Designing a nanobody against a RelE/ParE family toxin

An isoleucine on a strand near the start of the target's chain lies in a site that spans both strands and helices. The target is a type II toxin-antitoxin system RelE/ParE family toxin from unclassified Candidatus Altiarchaeales, possibly a single domain of it. All structures and outcomes here are computed predictions, and none has been measured.

Target sequence: MFTIIPGPGAKKFLKNLNKKIRERILNKIRGLSENPRPIGSIKVVGEKDTYRIRIGDYRVLYEIYYDREIILVAKIDRRDRIYG

Starting nanobody: QVQLQESGGGLVQAGGSLRLSCAASGNIFKDASNGWYRQAPGKERELVASIIDDFMIYYADSVKGRFTISRDNAKNTVYLQMNSLKPEDTAVYYCAAIYISSSTSRSSLVNFKEYWGQGTQVTVSS

In silico complex, binder last:
Amino acid sequence: MFTIIPGPGAKKFLKNLNKKIRERILNKIRGLSENPRPIGSIKVVGEKDTYRIRIGDYRVLYEIYYDREIILVAKIDRRDRIYG
Amino acid sequence: QVQLQESGGGLVQAGGSLRLSCAASGNIFKDASNGWYRQAPGKERELVASIIDDFMIYYADSVKGRFTISRDNAKNTVYLQMNSLKPEDTAVYYCAAIYISSSTSRSSLVNFKEYWGQGTQVTVSS
Repeated sequence: MFTIIPGPGAKKFLKNLNKKIRERILNKIRGLSENPRPIGSIKVVGEKDTYRIRIGDYRVLYEIYYDREIILVAKIDRRDRIYG
Repeated sequence: QVQLQESGGGLVQAGGSLRLSCAASGNIFKDASNGWYRQAPGKERELVASIIDDFMIYYADSVKGRFTISRDNAKNTVYLQMNSLKPEDTAVYYCAAIYISSSTSRSSLVNFKEYWGQGTQVTVSS
């Protein structure tokens, strides 16, 4: 079971979110503790044990430290959509 | 440097309550991920509860609804309120503070500092 740790940027992003959206993202992130590579998680090419998952309009970048059983949530951002 | 000291353990009957405290000798709780872990004899240490910035709280399924983690930044102390205790909660309980010590950008140079207490025994008798 992995301990989830948000990095400084991810923590600031979460604090600035609407409470309802923040809890939705946090619920998905908590699931990584039991399953660090769920269906839909995409490995980031060129970075060690780094993955990305999508939660609604948001993307979460995270790193798995297997030897310490830690998951670092490195970045959270909003997926941009192009409106004509 | 930083030292963590657990207290509040002891012997209690099933259904009882205990409140564990974890006091820090340094100023790291404000920005740290704080957690309680436990280790029963012959078993691996497991995460029980963690708290980050008072809004990111995790509980193991086995303790959810019975245990409450909280933090008092003014006292540099993390608490674990344990209610409705069961014999299977018997273990040595450790507090930990995990701090990201790297100030570099997000890619590859993250360094974790982990501070652990020496543990406090909780024994729940039937």

Numbering runs sequentially along each chain rather than following an antibody scheme. Every edit is in the binder, and each variant is compared with the template, the best design so far.

Problem. How is predicted binding affected by D31S/I57L/E114T?

Solution. It isn't, really, so the template stays. In CDR1, Ser31 gives up a faint contact with target Lys11. In CDR2, Leu57 keeps the hydrogen bond to target Arg30, which uses the binder's backbone. In CDR3, Thr114 loses the salt bridge to target Arg68, which appears dispensable here.

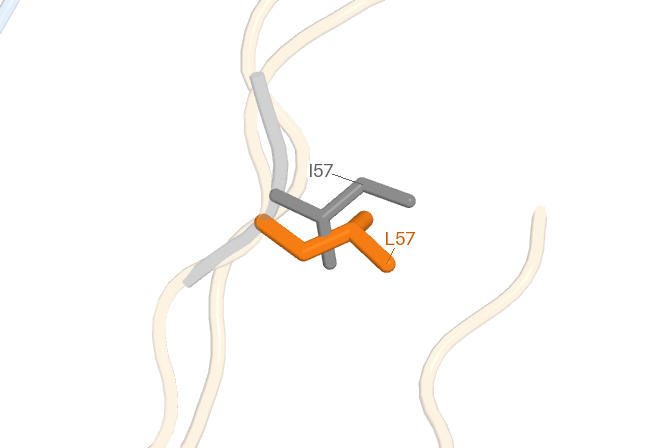
I57L, with no target residue near enough to draw; close-ups show old side chains in gray, new ones in orange and target residues in blue. In every panel, a dashed line is a polar contact in that particular model; only those that persist from model to model count as bonds in the text.

Problem. How does the K30R/V110T variant stack up against the template on predicted binding?

Solution. Roughly level, and it is not kept. Arg30 in the binder's CDR1 only grazes target Lys11. In CDR3, Val110 rests against target Leu72, whereas the more polar Thr110 merely brushes Glu63, Tyr65 and Leu72. That small hydrophobic contact seems to matter little.

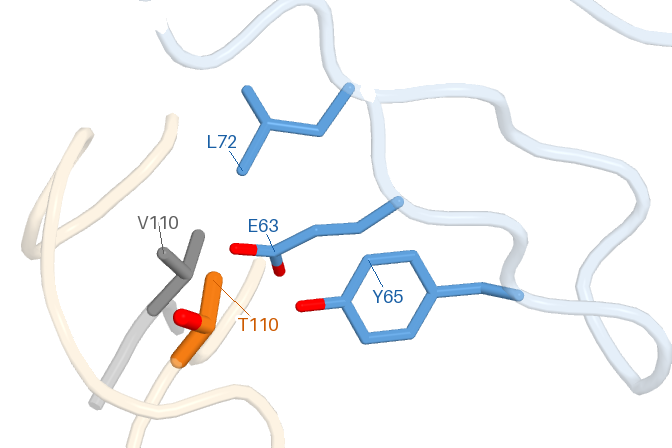
V110T beside target Glu63, Tyr65 and Leu72.

Problem. What happens to binding if we go with I52Y/D53Q?

Solution. It is predicted to weaken, so the template stands. In CDR2, Tyr52 retains the contact with target Pro6 and adds a hydrogen bond to Lys11. Neutral Gln53, however, forfeits the salt bridges that Asp53 makes with target Lys11 and Lys15. Leaving these lysines without that negative partner is a plausible cost.

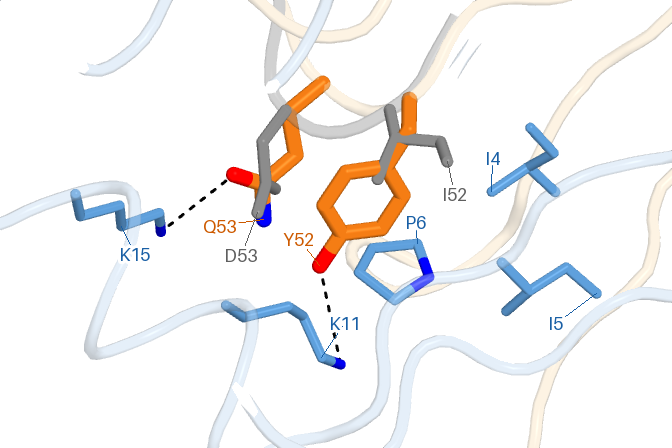
I52Y/D53Q with target Pro6, Lys11 and Lys15.

Problem. Tell me whether I57T/F112H affects how the binder binds the target.

Solution. It seems to: predicted binding weakens greatly, and the variant is dropped. No reliable complex emerges, so only the old contacts can guide us. Phe112 in CDR3 nestles among target Ile5, Tyr65, Arg68 and Ile70, a largely hydrophobic patch that may suit polar histidine poorly. The effect of I57T cannot be separated out.

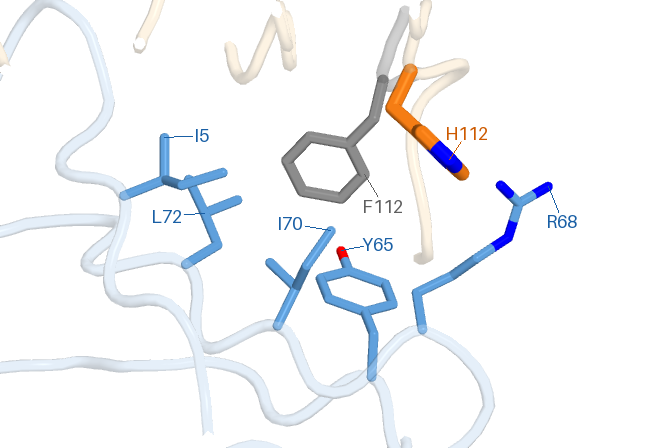
F112H with target Ile5, Tyr65, Arg68 and Ile70.

Problem. Would the D53S/V110T variant be expected to bind better or less well than the template?

Solution. Weaker binding is predicted, and the template stays. Neither Ser53 nor Thr110 holds a steady contact, and binder Phe112 loses its backbone hydrogen bond to target Arg68. Since V110T was tolerated alongside K30R, suspicion falls again on the lost salt bridges of Asp53.

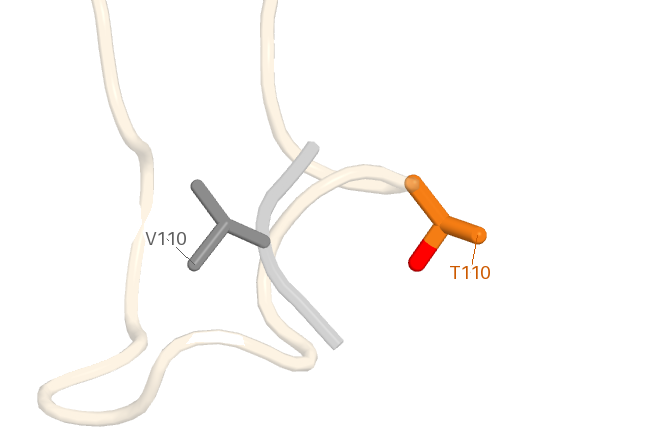
V110T, with the old binder laid onto the new pose and no target residue close enough to draw.

Problem. How is predicted binding affected by D31E/D53N/F112W?

Solution. Very negatively, so the edits are discarded. The binder cannot be placed with confidence. Asn53 removes the charge facing the target's lysines, and Trp112 may be too bulky for the space phenylalanine occupies. Either could be responsible, and Glu31 cannot be cleared.

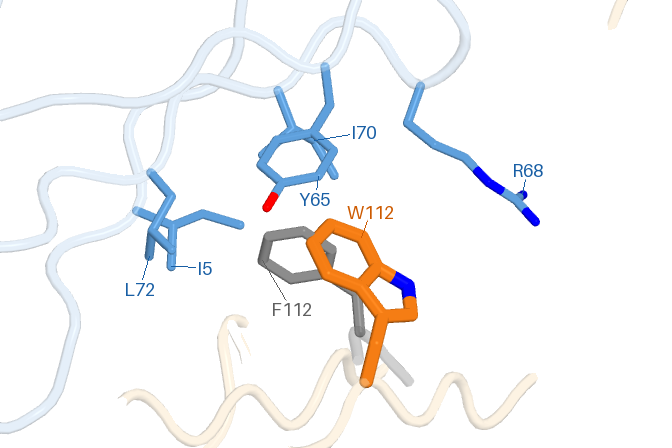
F112W with target Ile5, Tyr65, Arg68 and Ile70.

Problem. How does M56Q/F112M stack up against the template on predicted binding?

Solution. Far behind, and it is set aside with its pose uncertain. Met56 in CDR2 lies against target Ile4, Pro6 and Leu26, nonpolar company that probably disfavors glutamine. Met112 stays hydrophobic but lacks the flat ring, which may matter beside target Tyr65.

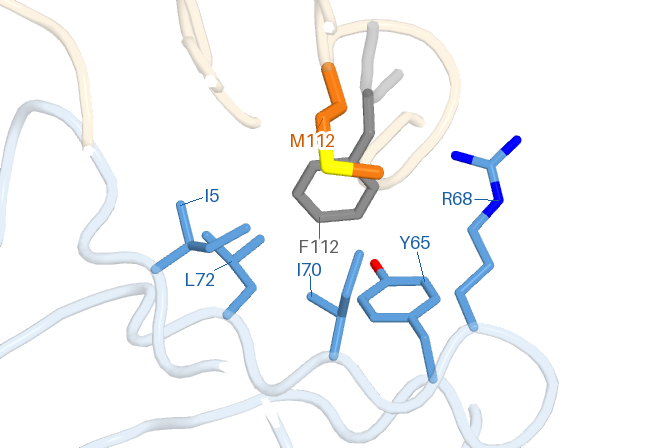
F112M with target Ile5, Tyr65, Arg68 and Ile70.

Problem. What happens to binding if we go with F55W/F112Y/E114Y?

Solution. It is expected to weaken, and the template remains. Again there is no trustworthy pose. Phe55 in CDR2 leans on target Leu14, Lys15 and Arg22, where tryptophan may not fit. Tyr112 brings a hydroxyl to a hydrophobic patch, and Tyr114 cannot form the salt bridge to target Arg68. Keeping rings at 55 and 112 does not suffice in this combination.

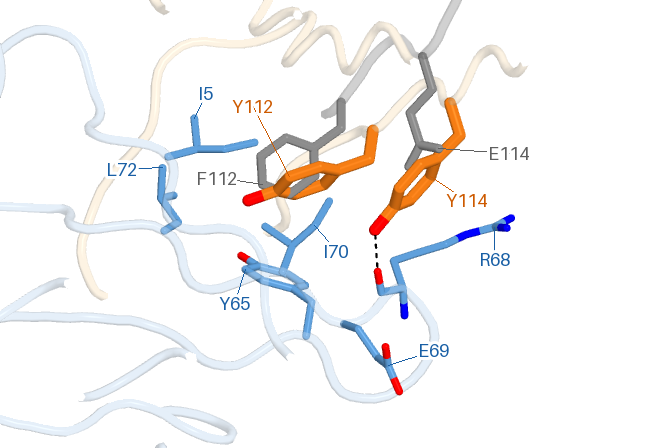
F112Y/E114Y with target Ile5, Tyr65, Arg68 and Ile70.

Problem. Tell me whether S33Y/D54F affects how the binder binds the target.

Solution. It seems to: predicted binding improves, and this variant becomes the template. Ser33 in CDR1 touches target Ile5, while Tyr33 covers Thr3 as well. In CDR2, Asp54 has no lasting contact, but Phe54 lies against target Lys15, whose long carbon chain can support a ring. The added packing may outweigh the loss of binder Tyr37's hydrogen bond to target Thr3. Binder Asp61 also no longer sits near the like-charged target Glu34.

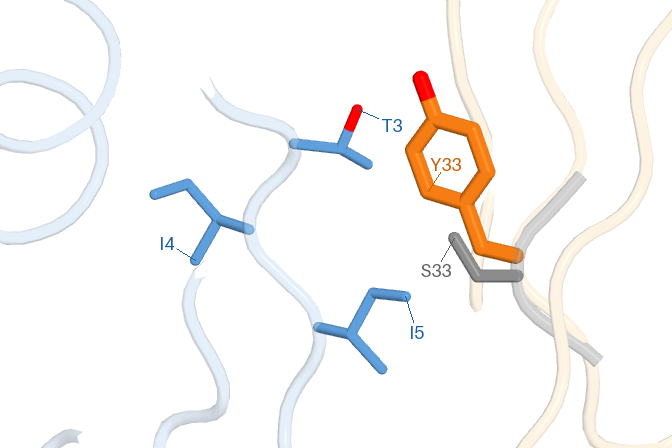
S33Y with target Thr3, Ile4 and Ile5.

Problem. Would I52M/I100Y be expected to bind better or less well than the template?

Solution. Weaker binding is predicted, so neither edit is kept. Met52 meets target Pro6 as isoleucine does. In CDR3, Ile100 skims target Ile5, Gly7 and Leu72, whereas Tyr100 settles against Pro8. These contacts do not explain the decline.

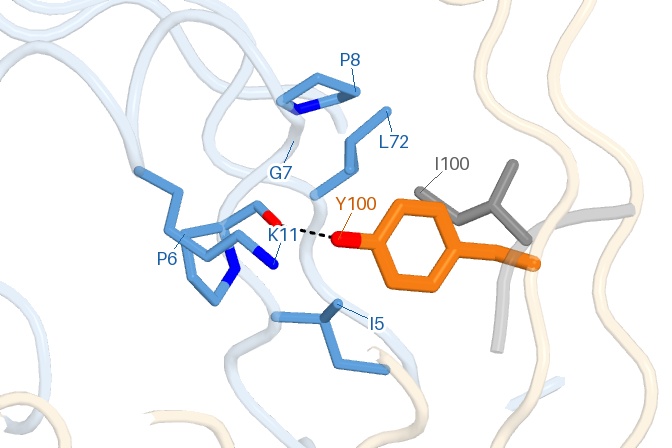
I100Y with target Ile5, Gly7, Pro8 and Leu72.

Problem. How is predicted binding affected by I52M/S105R?

Solution. Negatively, and the template is unchanged. Met52 touches target Ile5 and Pro6. Ser105 in CDR3 is in slight contact with target Glu63, but Arg105 finds no steady partner despite its complementary charge. Both I52M variants fall behind, hinting that branched isoleucine fits better than flexible methionine, though neither isolates the edit.

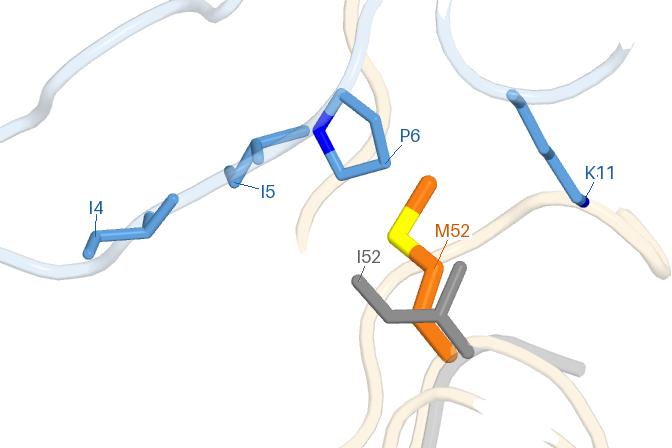
I52M with target Ile4, Ile5, Pro6 and Lys11.

Problem. How does D31K/Y58N stack up against the template on predicted binding?

Solution. Behind it, so it is dropped. In this template, Asp31 forms a salt bridge with target Lys11, which the like-charged Lys31 cannot replace. In CDR2, Asn58 trades tyrosine's packing against target Arg30 for a hydrogen bond to it. Either change could account for the loss.

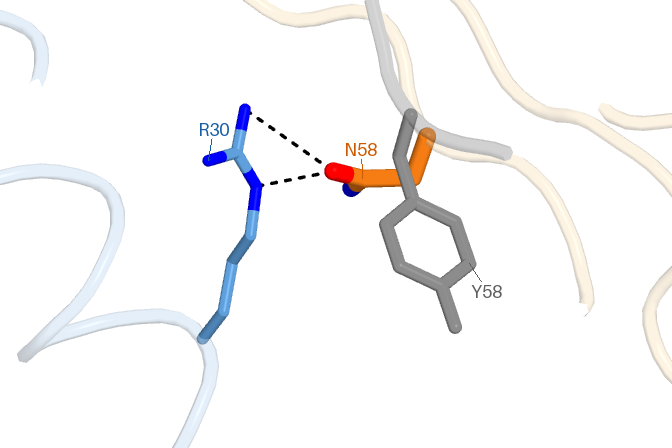
Y58N beside target Arg30.

Problem. What happens to binding if we go with D31N/I98V?

Solution. It is predicted to get much weaker, and the template stays. Asn31 loses the bridge to target Lys11. In CDR3, Ile98 spans target Ile5 and Ile70, while the shorter Val98 reaches only Ile5. A gap in hydrophobic packing may compound the lost charge pair.

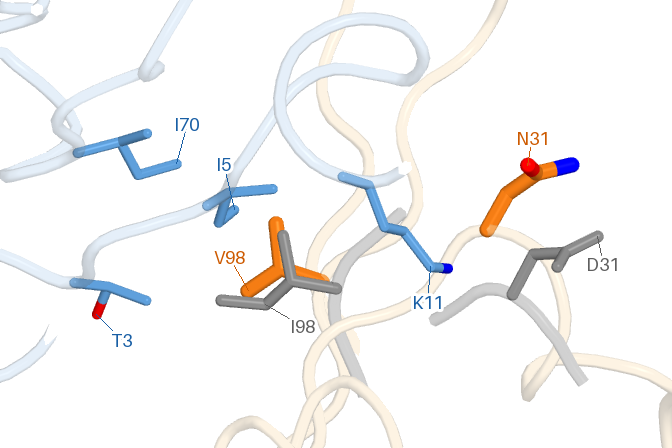
I98V/D31N with target Ile5, Lys11 and Ile70.

Problem. Tell me whether F55Y/I100F affects how the binder binds the target.

Solution. It seems to: predicted binding weakens sharply, and the variant is rejected. Phe100 gains firmer contact with target Ile5, Gly7 and Leu72. Tyr55 hydrogen-bonds to the backbone of target Lys11 but no longer rests on Leu14. Binder Asp53 also loses its bridge to Lys11, and Phe54 leaves Lys15. The added hydroxyl may unsettle this stretch of CDR2.

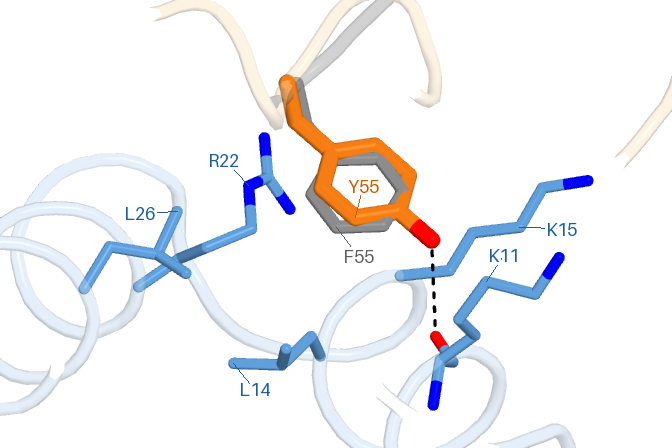
F55Y with target Lys11, Leu14, Lys15 and Arg22.

Problem. Would Y33T/M56F/V110S be expected to bind better or less well than the template?

Solution. Much better binding is predicted, making this the new template. Thr33 keeps contact with target Ile5 and hydrogen-bonds to the backbone of Ile4, while binder Tyr37 regains its bond to Thr3. Met56 touches target Pro6 and Leu26, whereas Phe56 reaches Ile4, Leu26 and Arg30. Ser110 gives up valine's contacts with target Tyr65 and Leu72. A snugger fit at 33 and 56 is the likely benefit, although their shares are unknown.

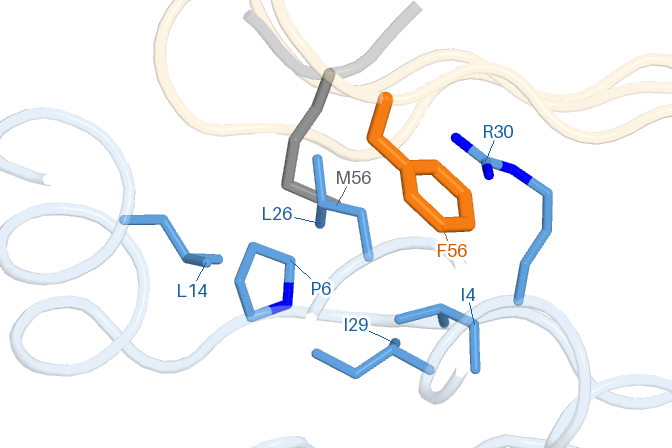
M56F with target Ile4, Pro6, Leu26 and Arg30.

Problem. How is predicted binding affected by Y59F/F112E/E114Q?

Solution. Very negatively, so the template holds. Phe59 in CDR2 loses only a marginal contact with target Glu34. Glu112 takes over the salt bridge to target Arg68 that Gln114 cannot make, but abandons phenylalanine's packing against Ile5, Tyr65 and Ile70. A charge pair appears to be a poor substitute for that ring.

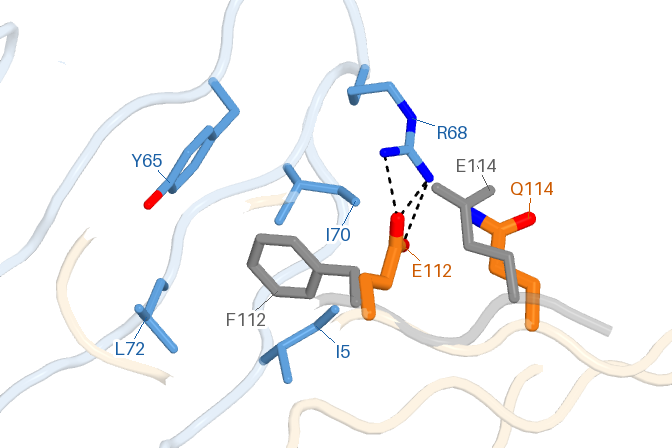
F112E/E114Q with target Ile5, Tyr65, Arg68 and Ile70.

Problem. How does I57T/I100Y stack up against the template on predicted binding?

Solution. Ahead of it, and both edits are kept. Thr57 preserves the backbone bond to target Arg30, and Tyr100 sits against target Leu72 as isoleucine does. Binder Ser107 gains a hydrogen bond to target Glu63, while Asp31 loses its bridge to Lys11. The contacts do not clearly explain the gain. Each edit appeared earlier in a losing variant, so partner edits and the template seem to matter.

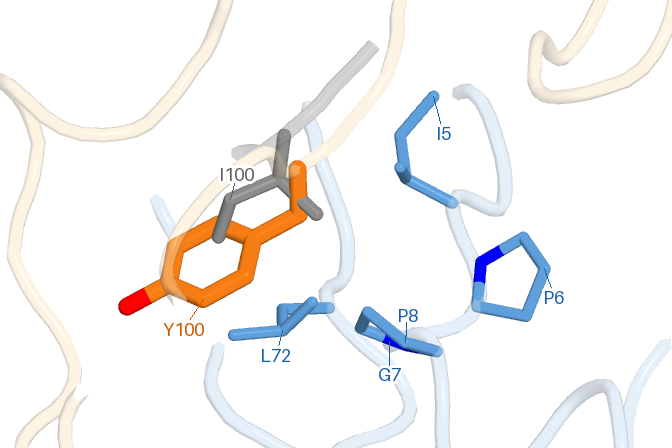
I100Y with target Ile5, Pro8 and Leu72.

This variant is the best overall. It carries S33T/D54F/M56F/I57T/I100Y/V110S, has a confidently modelled interface, and is predicted to bind far better than the starting design.

Final nanobody: QVQLQESGGGLVQAGGSLRLSCAASGNIFKDATNGWYRQAPGKERELVASIIDFFFTYYADSVKGRFTISRDNAKNTVYLQMNSLKPEDTAVYYCAAIYYSSSTSRSSLSNFKEYWGQGTQVTVSS

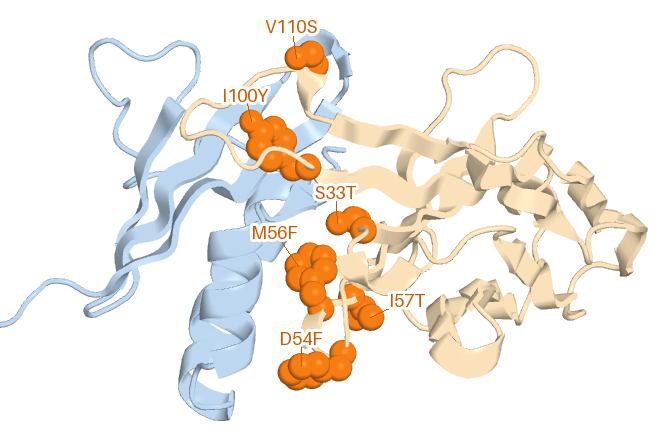
The final complex, with the target in pale blue, the binder in pale orange and side chains that differ from the start as orange spheres.

The predictions favor a binder that covers two largely hydrophobic surfaces. On the target's strands, they favor Phe112 against Ile5, Tyr65, Ile70 and Leu72, supported by Ile98 against Ile5 and by a small Thr33 that bonds to the backbone of Ile4. Toward the helices, they favor Ile52 against target Ile4 and Pro6, and phenylalanines at 54, 55 and 56 across target Leu14, Lys15, Arg22, Leu26 and Arg30. Beside these, they favor an acidic Asp53 paired with target Lys11 and Lys15, and Tyr58 against target Arg30.

Binder positions 57, 110 and 114 look more tolerant, and the values of Asp31 and Tyr100 seem to depend on context. The predictions argue against neutralizing Asp53, replacing Phe55 or Phe112 even with other aromatics, making position 56 polar or shortening Ile98, with the caution that each of these changes was tried only alongside others.